# A minibinder along the helical face of a MerR family regulator

The surface this binder covers is a long strip of mostly nonpolar helix, bordered by charged side chains, with a short loop and a neighbouring helix at one end. It belongs to a bacterial MerR family transcriptional regulator.

Target sequence: MRGKRFLLARIREEEERQLALGELARLAETTEAMVREYCEMGLLGEEVREIGPDIRFDEGALFLVRRIEQLRIEYGVSASGAGLVLDLAARVEELEQEIRSLREALGR

Starting binder, 67 residues: VEEELRRGRTRMLIMLQRLYEKFRRAAEEGRGPSEEDLELFARLFLGIMEYLEEEVEELRRELRRRR

The two are predicted to dock like this:
């Protein structure tokens, strides 16, 4: 009876999981205050910049918080510095994908 | 001209990789990145984004001309 009723269901629905603020902080091994700061800075997206009492986060948000924590702890950058790096890298990847698409359309 | 722009982008990427390794080594020694290195890092990223945005616009113009 211990844990079986949740484990398999959680595994199958992992990508659709809705996390409360406290759950997100615990899973990312940080604090609610840190996650709140990341939200206010816009690091987790504009939809969650201002946290209401019923805010929910998905697996994408968990991934981002873990990456921010990794950059902050392992490389000594500030939270804002980590956010800048991640934002710039995402923009570069998006533009490179657009270029590949356009080149395919042009036969180049 | 197009070769020059491509080589400039490659040089910026190499410089970013060198800064990344410098940051990693500094962190292993308990130090954070210097303000000068962070500023250079940001400038290189912005330069790469500007280059990529210009390439997107040129490709879009070419696609419109083919119609």
């Amino acid at each position: 009876m211990r844990g079986k009723r949740f484990l398999l269901a959680r595994i199958r629905e992992e990508e659709e999981r809705q996390l409360a603020l406290g759950e997100l902080a615990r899973l990312a091994e940080t604090t609610e205050a840190m996650v709140r700061e990341y939200c206010e800075m816009g690091l987790l997206g504009e939809e969650v910049r201002e946290i209401g009492p019923d805010i929910r986060f998905d697996e994408g948000a968990l991934f981002l918080v873990r990456r921010i924590e990794q950059l902050r702890i392992e490389y000594g950058v500030s939270a804002s510095g980590a956010g800048l790096v991640l934002d710039l890298a995402a923009r570069v990847e998006e533009l490179e994908q657009e270029i590949r698409s356009l080149r395919e359309a042009l036969g180049r | 001209v197009e070769e020059e722009l491509r080589r400039g982008r490659t040089r910026m990427l190499i410089m970013l990789q060198r800064l990344y390794e410098k940051f990693r080594r500094a962190a292993e020694e308990g130090r954070g990145p210097s303000e000068e290195d962070l500023e250079l890092f940001a400038r290189l990223f912005l330069g790469i984004m500007e280059y990529l945005e210009e390439e997107v616009e040129e490709l879009r113009r070419e696609l419109r001309r083919r119609r």

None of these binders has been made or assayed, so every structure and binding effect is a prediction.

In the starting model, the binder's helix 2 runs along the strip from target V85 to R108, while its helix 1 meets target Y75. Each design changes the working design, meaning the best one so far. Residues on the regulator are marked "target"; all others, and all substitutions, belong to the binder.

## The middle and end of helix 2

Design 1. M49 rests against target L88 and R91. What does M49I do?

Prediction: Predicted affinity is much higher, and M49I enters the working design. I49 keeps both partners and adds target V92. Nearby, L46 reaches target L88, while L52 leaves target E96. A compact, branched side chain probably fits this patch more snugly than flexible methionine.

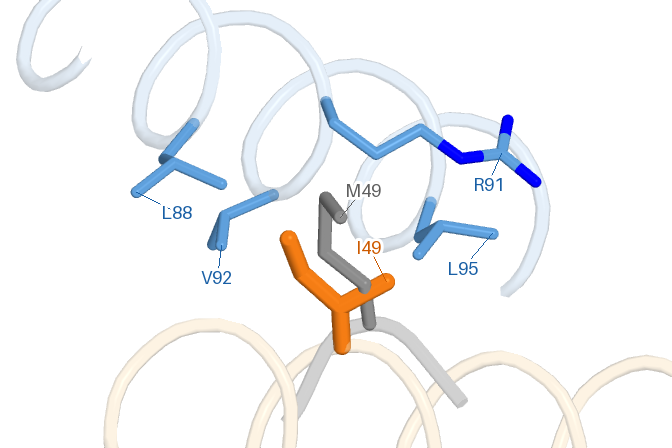
M49I beside target L88, R91, V92 and L95, with the old side chain gray, the new one orange and target residues blue. Throughout, dashed lines are the polar contacts of just the one model drawn; only those that persist from model to model count as bonds in the text.

Design 2. I49 now touches target L88, R91 and V92. How does an acidic side chain, I49D, fare there?

Prediction: This is expected to be a far weaker binder, so I49 stays. The model gives no reliable placement for the binder. Burying a charge beside leucine and valine likely costs more than any attraction to target R91 could repay.

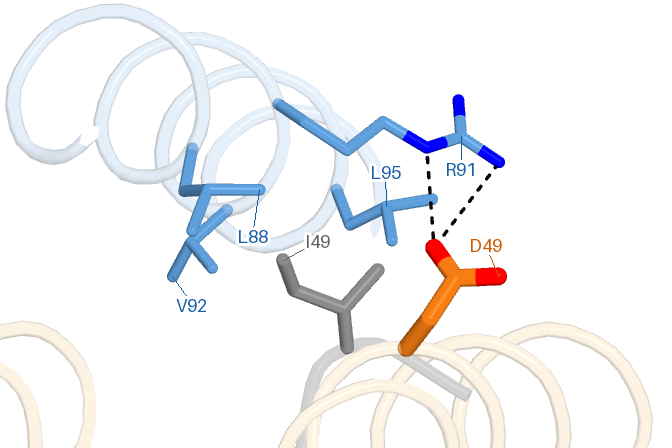
I49D with target L88, R91, V92 and L95.

Design 3. L46 lies on target L88, and L63 on target A105 and L106. What follows from L46W+L63H?

Prediction: Predicted affinity is much lower, and neither substitution is kept. The pose is too uncertain to show new contacts. Tryptophan may be too bulky, or histidine too polar for its neighbours, but the pair does not separate these possibilities.

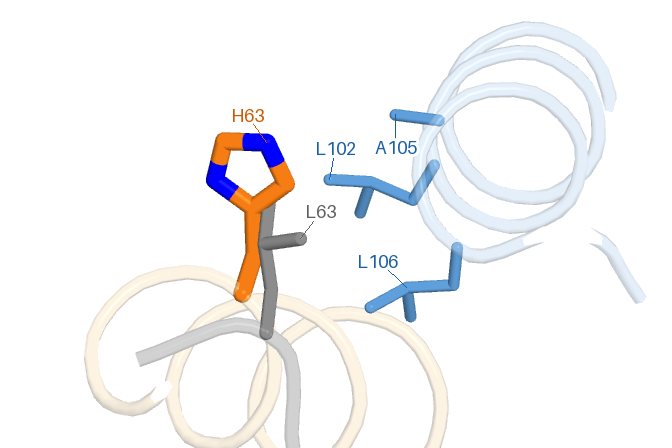
L63H near target L102, A105 and L106.

## Target Y75 and the long helical strip

Design 4. In helix 1, Y20 leans on target Y75. What happens when Y20F removes its hydroxyl group?

Prediction: The result is expected to be a stronger binder, and Y20F is carried forward. F20 still meets target Y75. R24 gains a hydrogen bond to that tyrosine and contact with target E74, while L46 loses target L88. The less polar ring may let this corner settle more favorably.

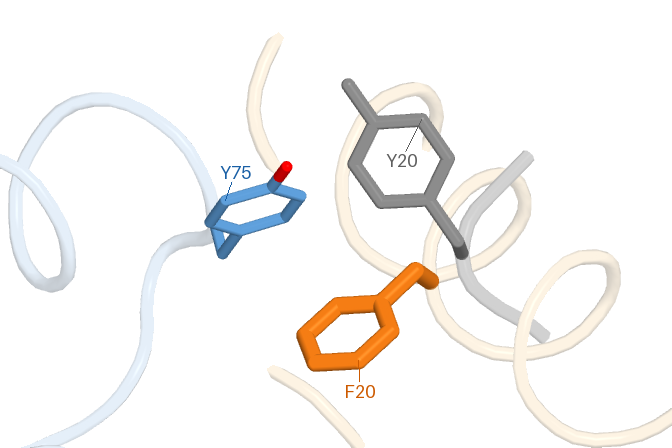
Y20F beside target Y75.

Design 5. V56 sits against target E98 and I99. Does the extra carbon of V56I matter?

Prediction: Predicted affinity is about the same, so V56 remains. I56 adds target L95 and L102, and I49 also reaches target L95. However, R24 loses a salt bridge to target E74 and its hydrogen bond to target Y75. The gains and losses may cancel.

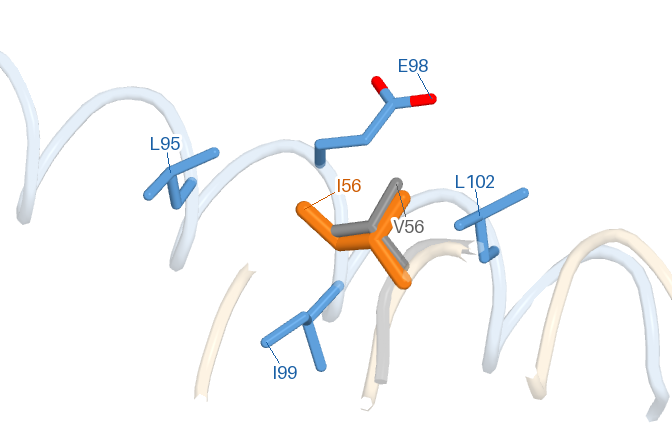
V56I among target L95, E98, I99 and L102.

Design 6. R60 forms a salt bridge with target E98 and lies along target L102. What is the effect of R60S?

Prediction: Expected binding hardly changes, and the working design keeps R60. Serine gives up the bridge and only grazes target L102. Elsewhere, R24 eases off target E74, and R66 moves away from the like charge of target R108. The bridge may be worth little because water competes for both charges.

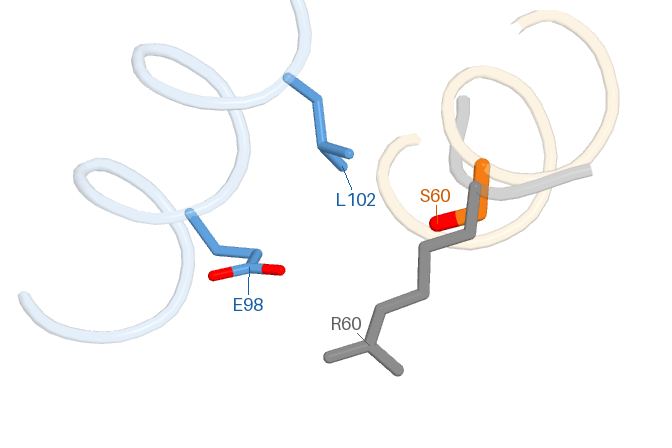
R60S with target E98 and L102.

Design 7. A27 touches target Y75, I49 meets target R91 and V92, and V56 meets target E98 and I99. How does A27H+I49H+V56W fare?

Prediction: A much weaker binder is expected, and all three are dropped. No dependable pose emerges. Three new rings could crowd the interface, and histidine brings polarity to position 49, but no single substitution can be blamed.

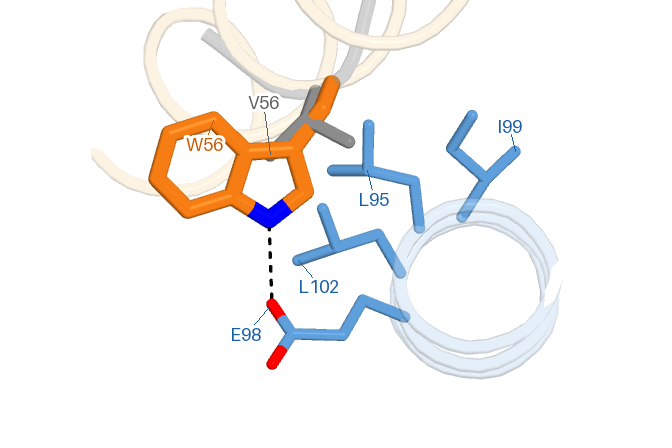
V56W with target L95, E98, I99 and L102.

Design 8. With I49 against target R91 and V92, what does I49R do on its own?

Prediction: Predicted affinity is far lower, so isoleucine is retained. R49 touches target R91 but loses target V92, while P33 gains target G76. Placing two arginines together probably adds repulsion. Taken with I49D, this suggests that position 49 suits neither sign of charge.

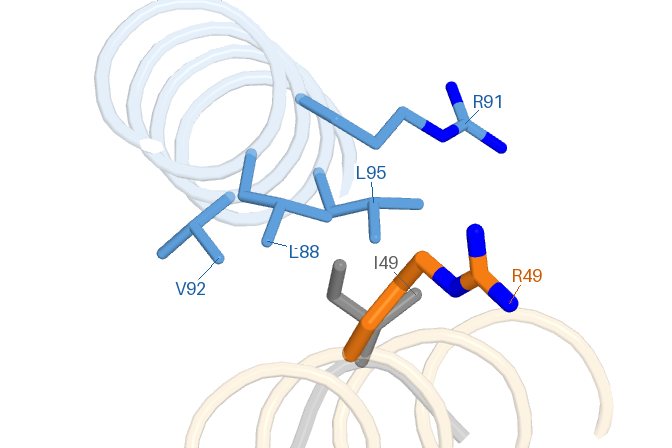
I49R beside target L88, R91, V92 and L95.

## The borders of the strip

Design 9. F23 rests on target Y75, while E53 pairs with target R91 and touches target L95. What comes of F23H+E53D?

Prediction: This design is expected to be a weaker binder and is set aside. D53 keeps both partners, but H23 only brushes target Y75. R24 loses its bridge to target E74, and contacts shift at F41, F45 and I49. Poorer cover of the tyrosine may contribute, as may the shorter reach of aspartate.

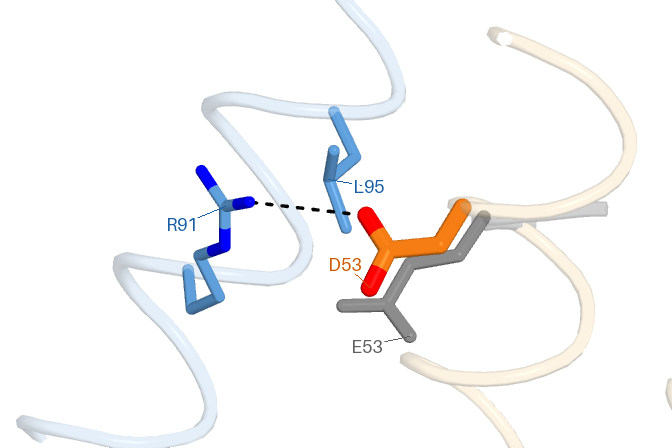
E53D with target R91 and L95.

Design 10. R24 bridges to target E74 and hydrogen-bonds to target Y75. G32, in the loop, skims target G76, and E55 touches target I99 while pairing with target R103. What does R24E+G32S+E55D do?

Prediction: Predicted affinity is lower, leaving the working design unchanged. S32 gains a hydrogen bond to the backbone of target G76. E24 still lies on target Y75 and D55 on target I99, but both salt bridges and the hydrogen bond to the tyrosine disappear. Those losses may matter less than the new negative charge near target E74, though the effects are not separated.

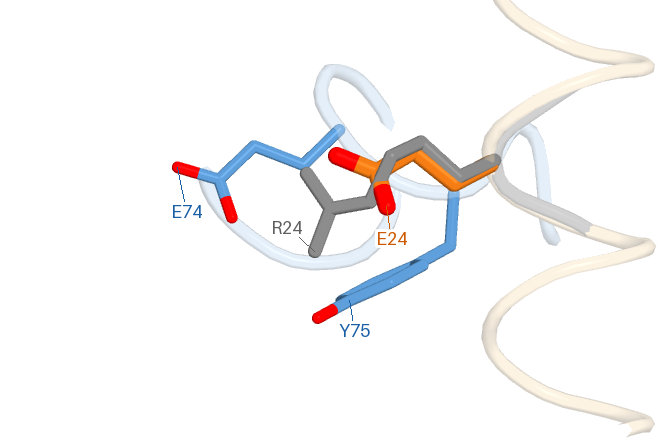
R24E near target E74 and Y75, with the old binder overlaid on the new pose.

Design 11. L63 contacts target A105 and L106. Does moving the branch point, with L63I, make a difference?

Prediction: Predicted affinity is essentially unchanged, and L63 stays. I63 keeps target L106 and trades target A105 for target L102. This site seems to accept either nonpolar shape.

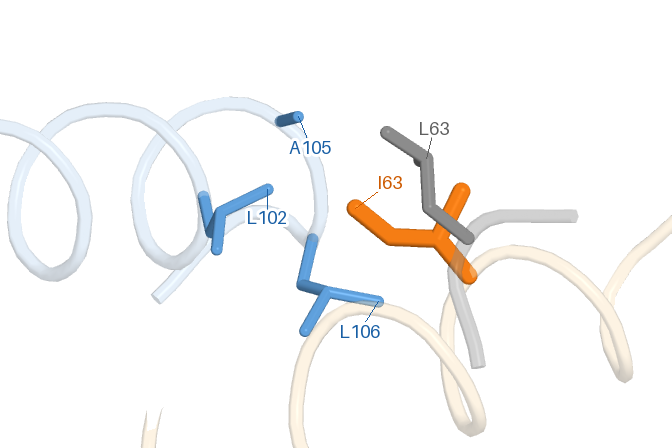
L63I beside target L102, A105 and L106.

Design 12. F23 and R24 both meet target Y75, R24 also pairs with target E74, and E55 contacts target I99 and R103. What about F23I+R24H+E55W?

Prediction: The design is expected to bind about as well as the working design and is not adopted. I23 scarcely reaches target Y75, H24 rests on it, and W55 lies on target I99. Both salt bridges are gone, so either they contribute little or the new rings compensate.

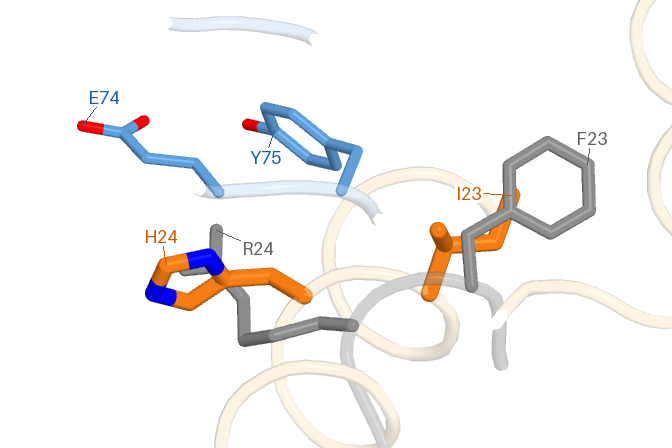
R24H and F23I with target E74 and Y75.

## The nonpolar face of helix 2

Design 13. F41 touches target V85, L52 sits among target V92, L95 and I99, and L63 meets target A105 and L106. What results from F41Y+L52I+L63P?

Prediction: Much lower predicted affinity rules this set out. The binder cannot be placed with confidence. Proline is a plausible cause because it interrupts the hydrogen bonding of a helix, but the other two substitutions may also contribute.

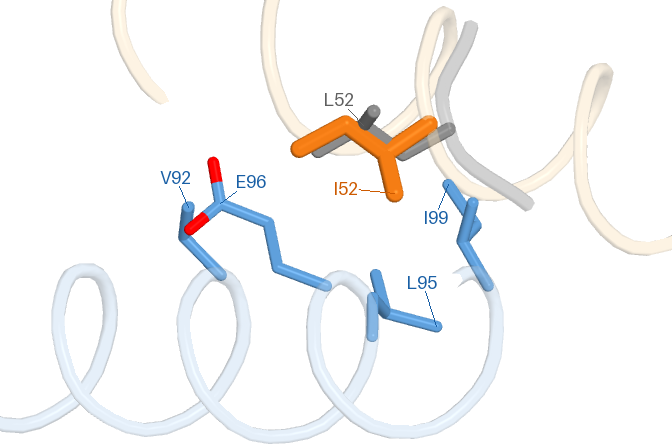
L52I with target V92, L95, E96 and I99.

Design 14. L38 has no consistent contact with the target, while F45 covers target L88, A89 and V92. What happens when L38F+F45L swaps their side chains?

Prediction: Predicted affinity is higher, and both join the working design. F38 reaches target V77, G81, L84 and V85, while L45 keeps only target L88. F20 also gains target L71, P33 gains target G76, and L46 regains target L88. The new ring probably fills open space by the target's loop, and the smaller L45 may help the helices settle. Neither substitution is tried alone.

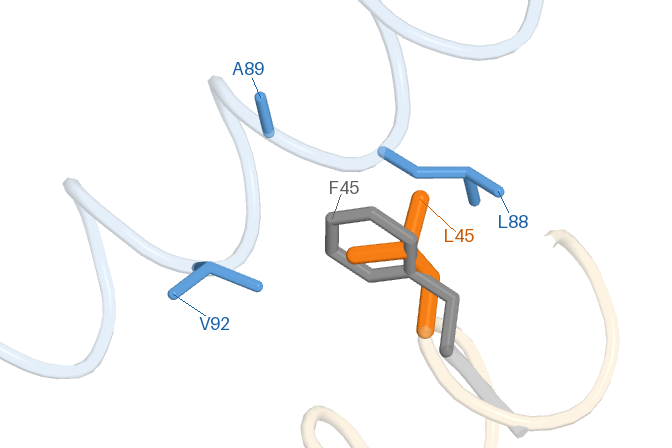
F45L beside target L88, A89 and V92.

Design 15. L46 touches target L88, L52 contacts target V92, L95 and I99, and the terminal R67 has no steady partner. How does L46Y+L52A+R67A fare?

Prediction: A stronger binder is expected, so all three are kept. Y46 stays on target L88, A52 touches only target L95, and A67 remains free. E2 gains a salt bridge to target R108 and L45 reaches target V85, although F38 loses target L84 and R6 nears the like charge of target R103. The contacts do not clearly explain the gain; a smaller residue at 52 may let the binder seat differently.

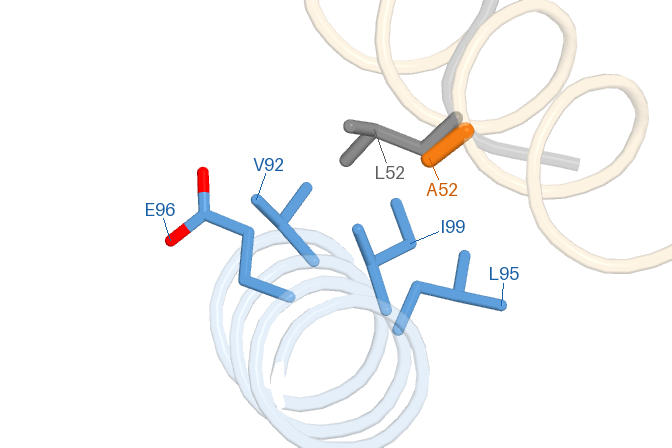
L52A with target V92, L95, E96 and I99.

## Helix 1 and the charged rim

Design 16. E2 now forms a salt bridge with target R108. What does E2Y change?

Prediction: There is little change in predicted affinity, and E2 is retained. Y2 makes no lasting contact with the target, which suggests that this peripheral bridge adds little.

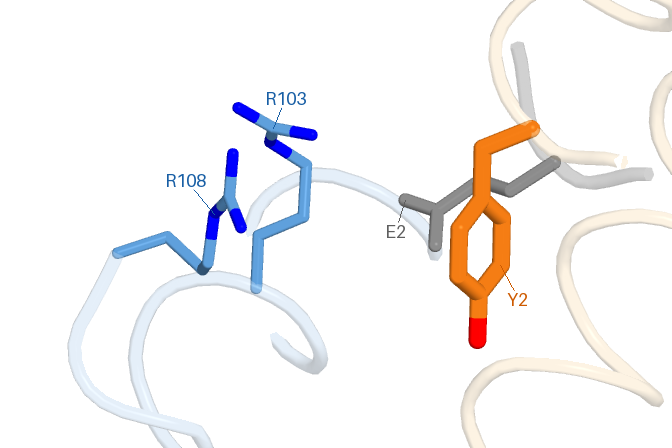
E2Y with target R103 and R108.

Design 17. E53 pairs with target R91 and lies against target L95. What happens when E53Q removes its charge?

Prediction: Expected binding stays about level, so the working design keeps E53. Q53 loses the salt bridge but still touches target L95. A side chain of similar size appears to serve here without the charge.

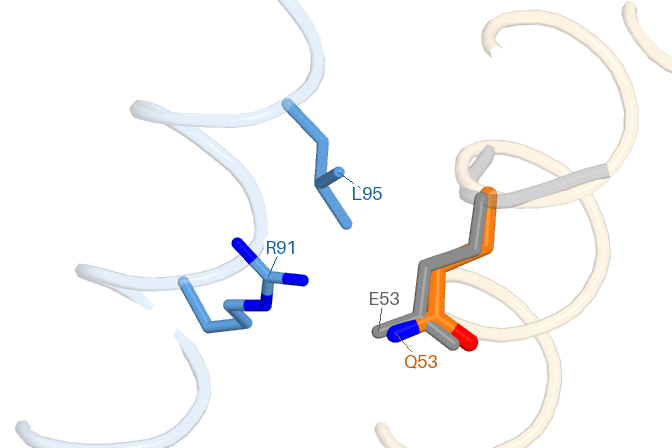
E53Q beside target R91 and L95.

Design 18. L13 has no regular target contact, and F23 rests on target Y75. What is the effect of L13K+F23M?

Prediction: Predicted affinity is lower, and the pair is discarded. K13 and R9 both gain salt bridges to target E96, but M23 loses steady contact with the target and F20 leaves target L71. The new charge pairs apparently fail to offset looser packing around the tyrosine, though L13K could carry its own cost.

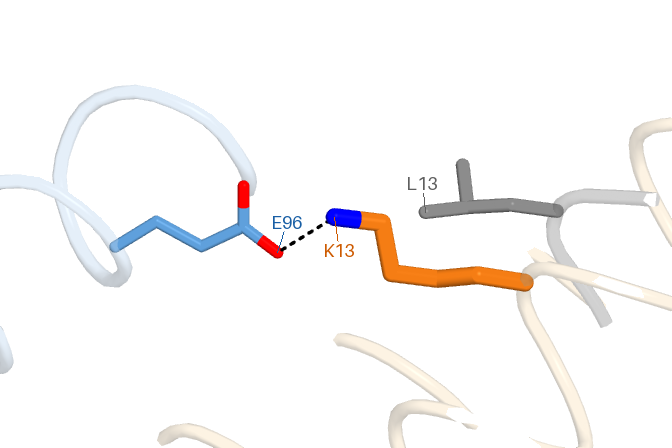
L13K beside target E96.

Design 19. F20 contacts target L71 and Y75, and F23 lies on the same tyrosine. What does F20Y+F23I do?

Prediction: This is expected to be a weaker binder, so both phenylalanines stay. Y20 hydrogen-bonds to target Y75 in place of the earlier packing, I23 makes only glancing contact, and P33 loses target G76. The result agrees with the preference for F20 in design 4. The share due to F23I is unclear, since it also appeared in the neutral design 12.

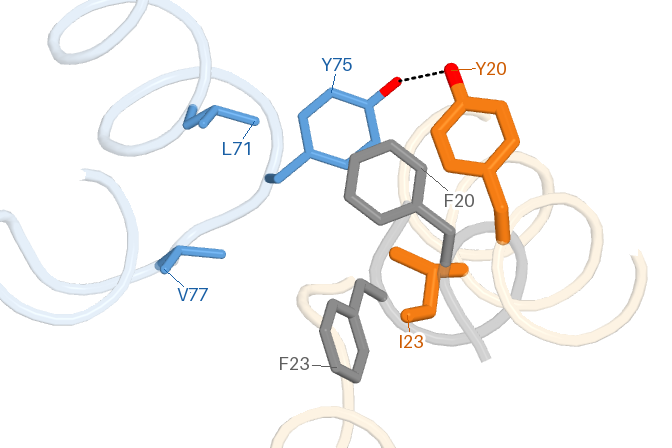
F20Y and F23I with target L71, Y75 and V77.

## The whole interface

The best overall is design 15, which carries Y20F+L38F+F45L+L46Y+M49I+L52A+R67A. Its predicted affinity is much higher than that of the starting binder, and its interface is modelled with confidence.

Final binder: VEEELRRGRTRMLIMLQRLFEKFRRAAEEGRGPSEEDFELFARLLYGIIEYAEEEVEELRRELRRRA

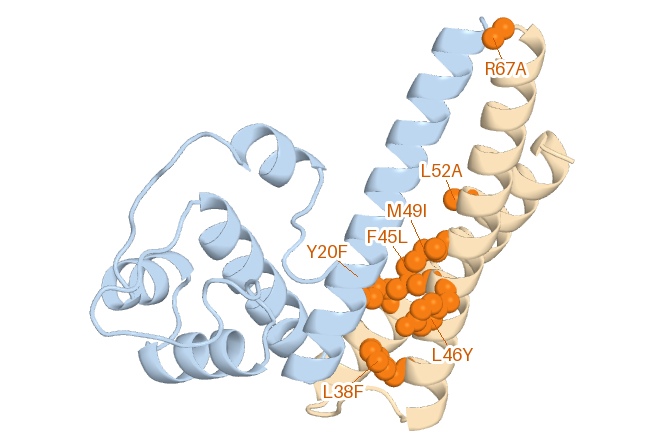
The final complex, with the target pale blue, the binder pale orange and side chains that differ from the start as orange spheres.

The predictions favor a continuous nonpolar face with side chains sized to each site. The clearest preference is at position 49, where isoleucine meets target L88, R91, V92 and L95. Around target Y75, they favor phenylalanine over tyrosine at position 20. Phenylalanine is also the safer choice at 23, although that position was only changed alongside others.

Along helix 2, the favored combinations are an aromatic F38 near target V77 and V85 with the smaller L45, and Y46 on target L88 with the small A52 and A67. These are supported as groups. Farther along, V56, L59 and L63 cover the strip from target I99 to L106, and isoleucine serves about equally at 56 or 63.

Salt bridges at the rim appear more flexible: those from E2, E53 and R60 can each be removed with little change in predicted affinity. The predictions argue against either charge at position 49. More tentatively, they also argue against proline within helix 2, several new rings in closely packed sites, an acidic residue facing target E74, and trading packing around target Y75 for extra polar contacts.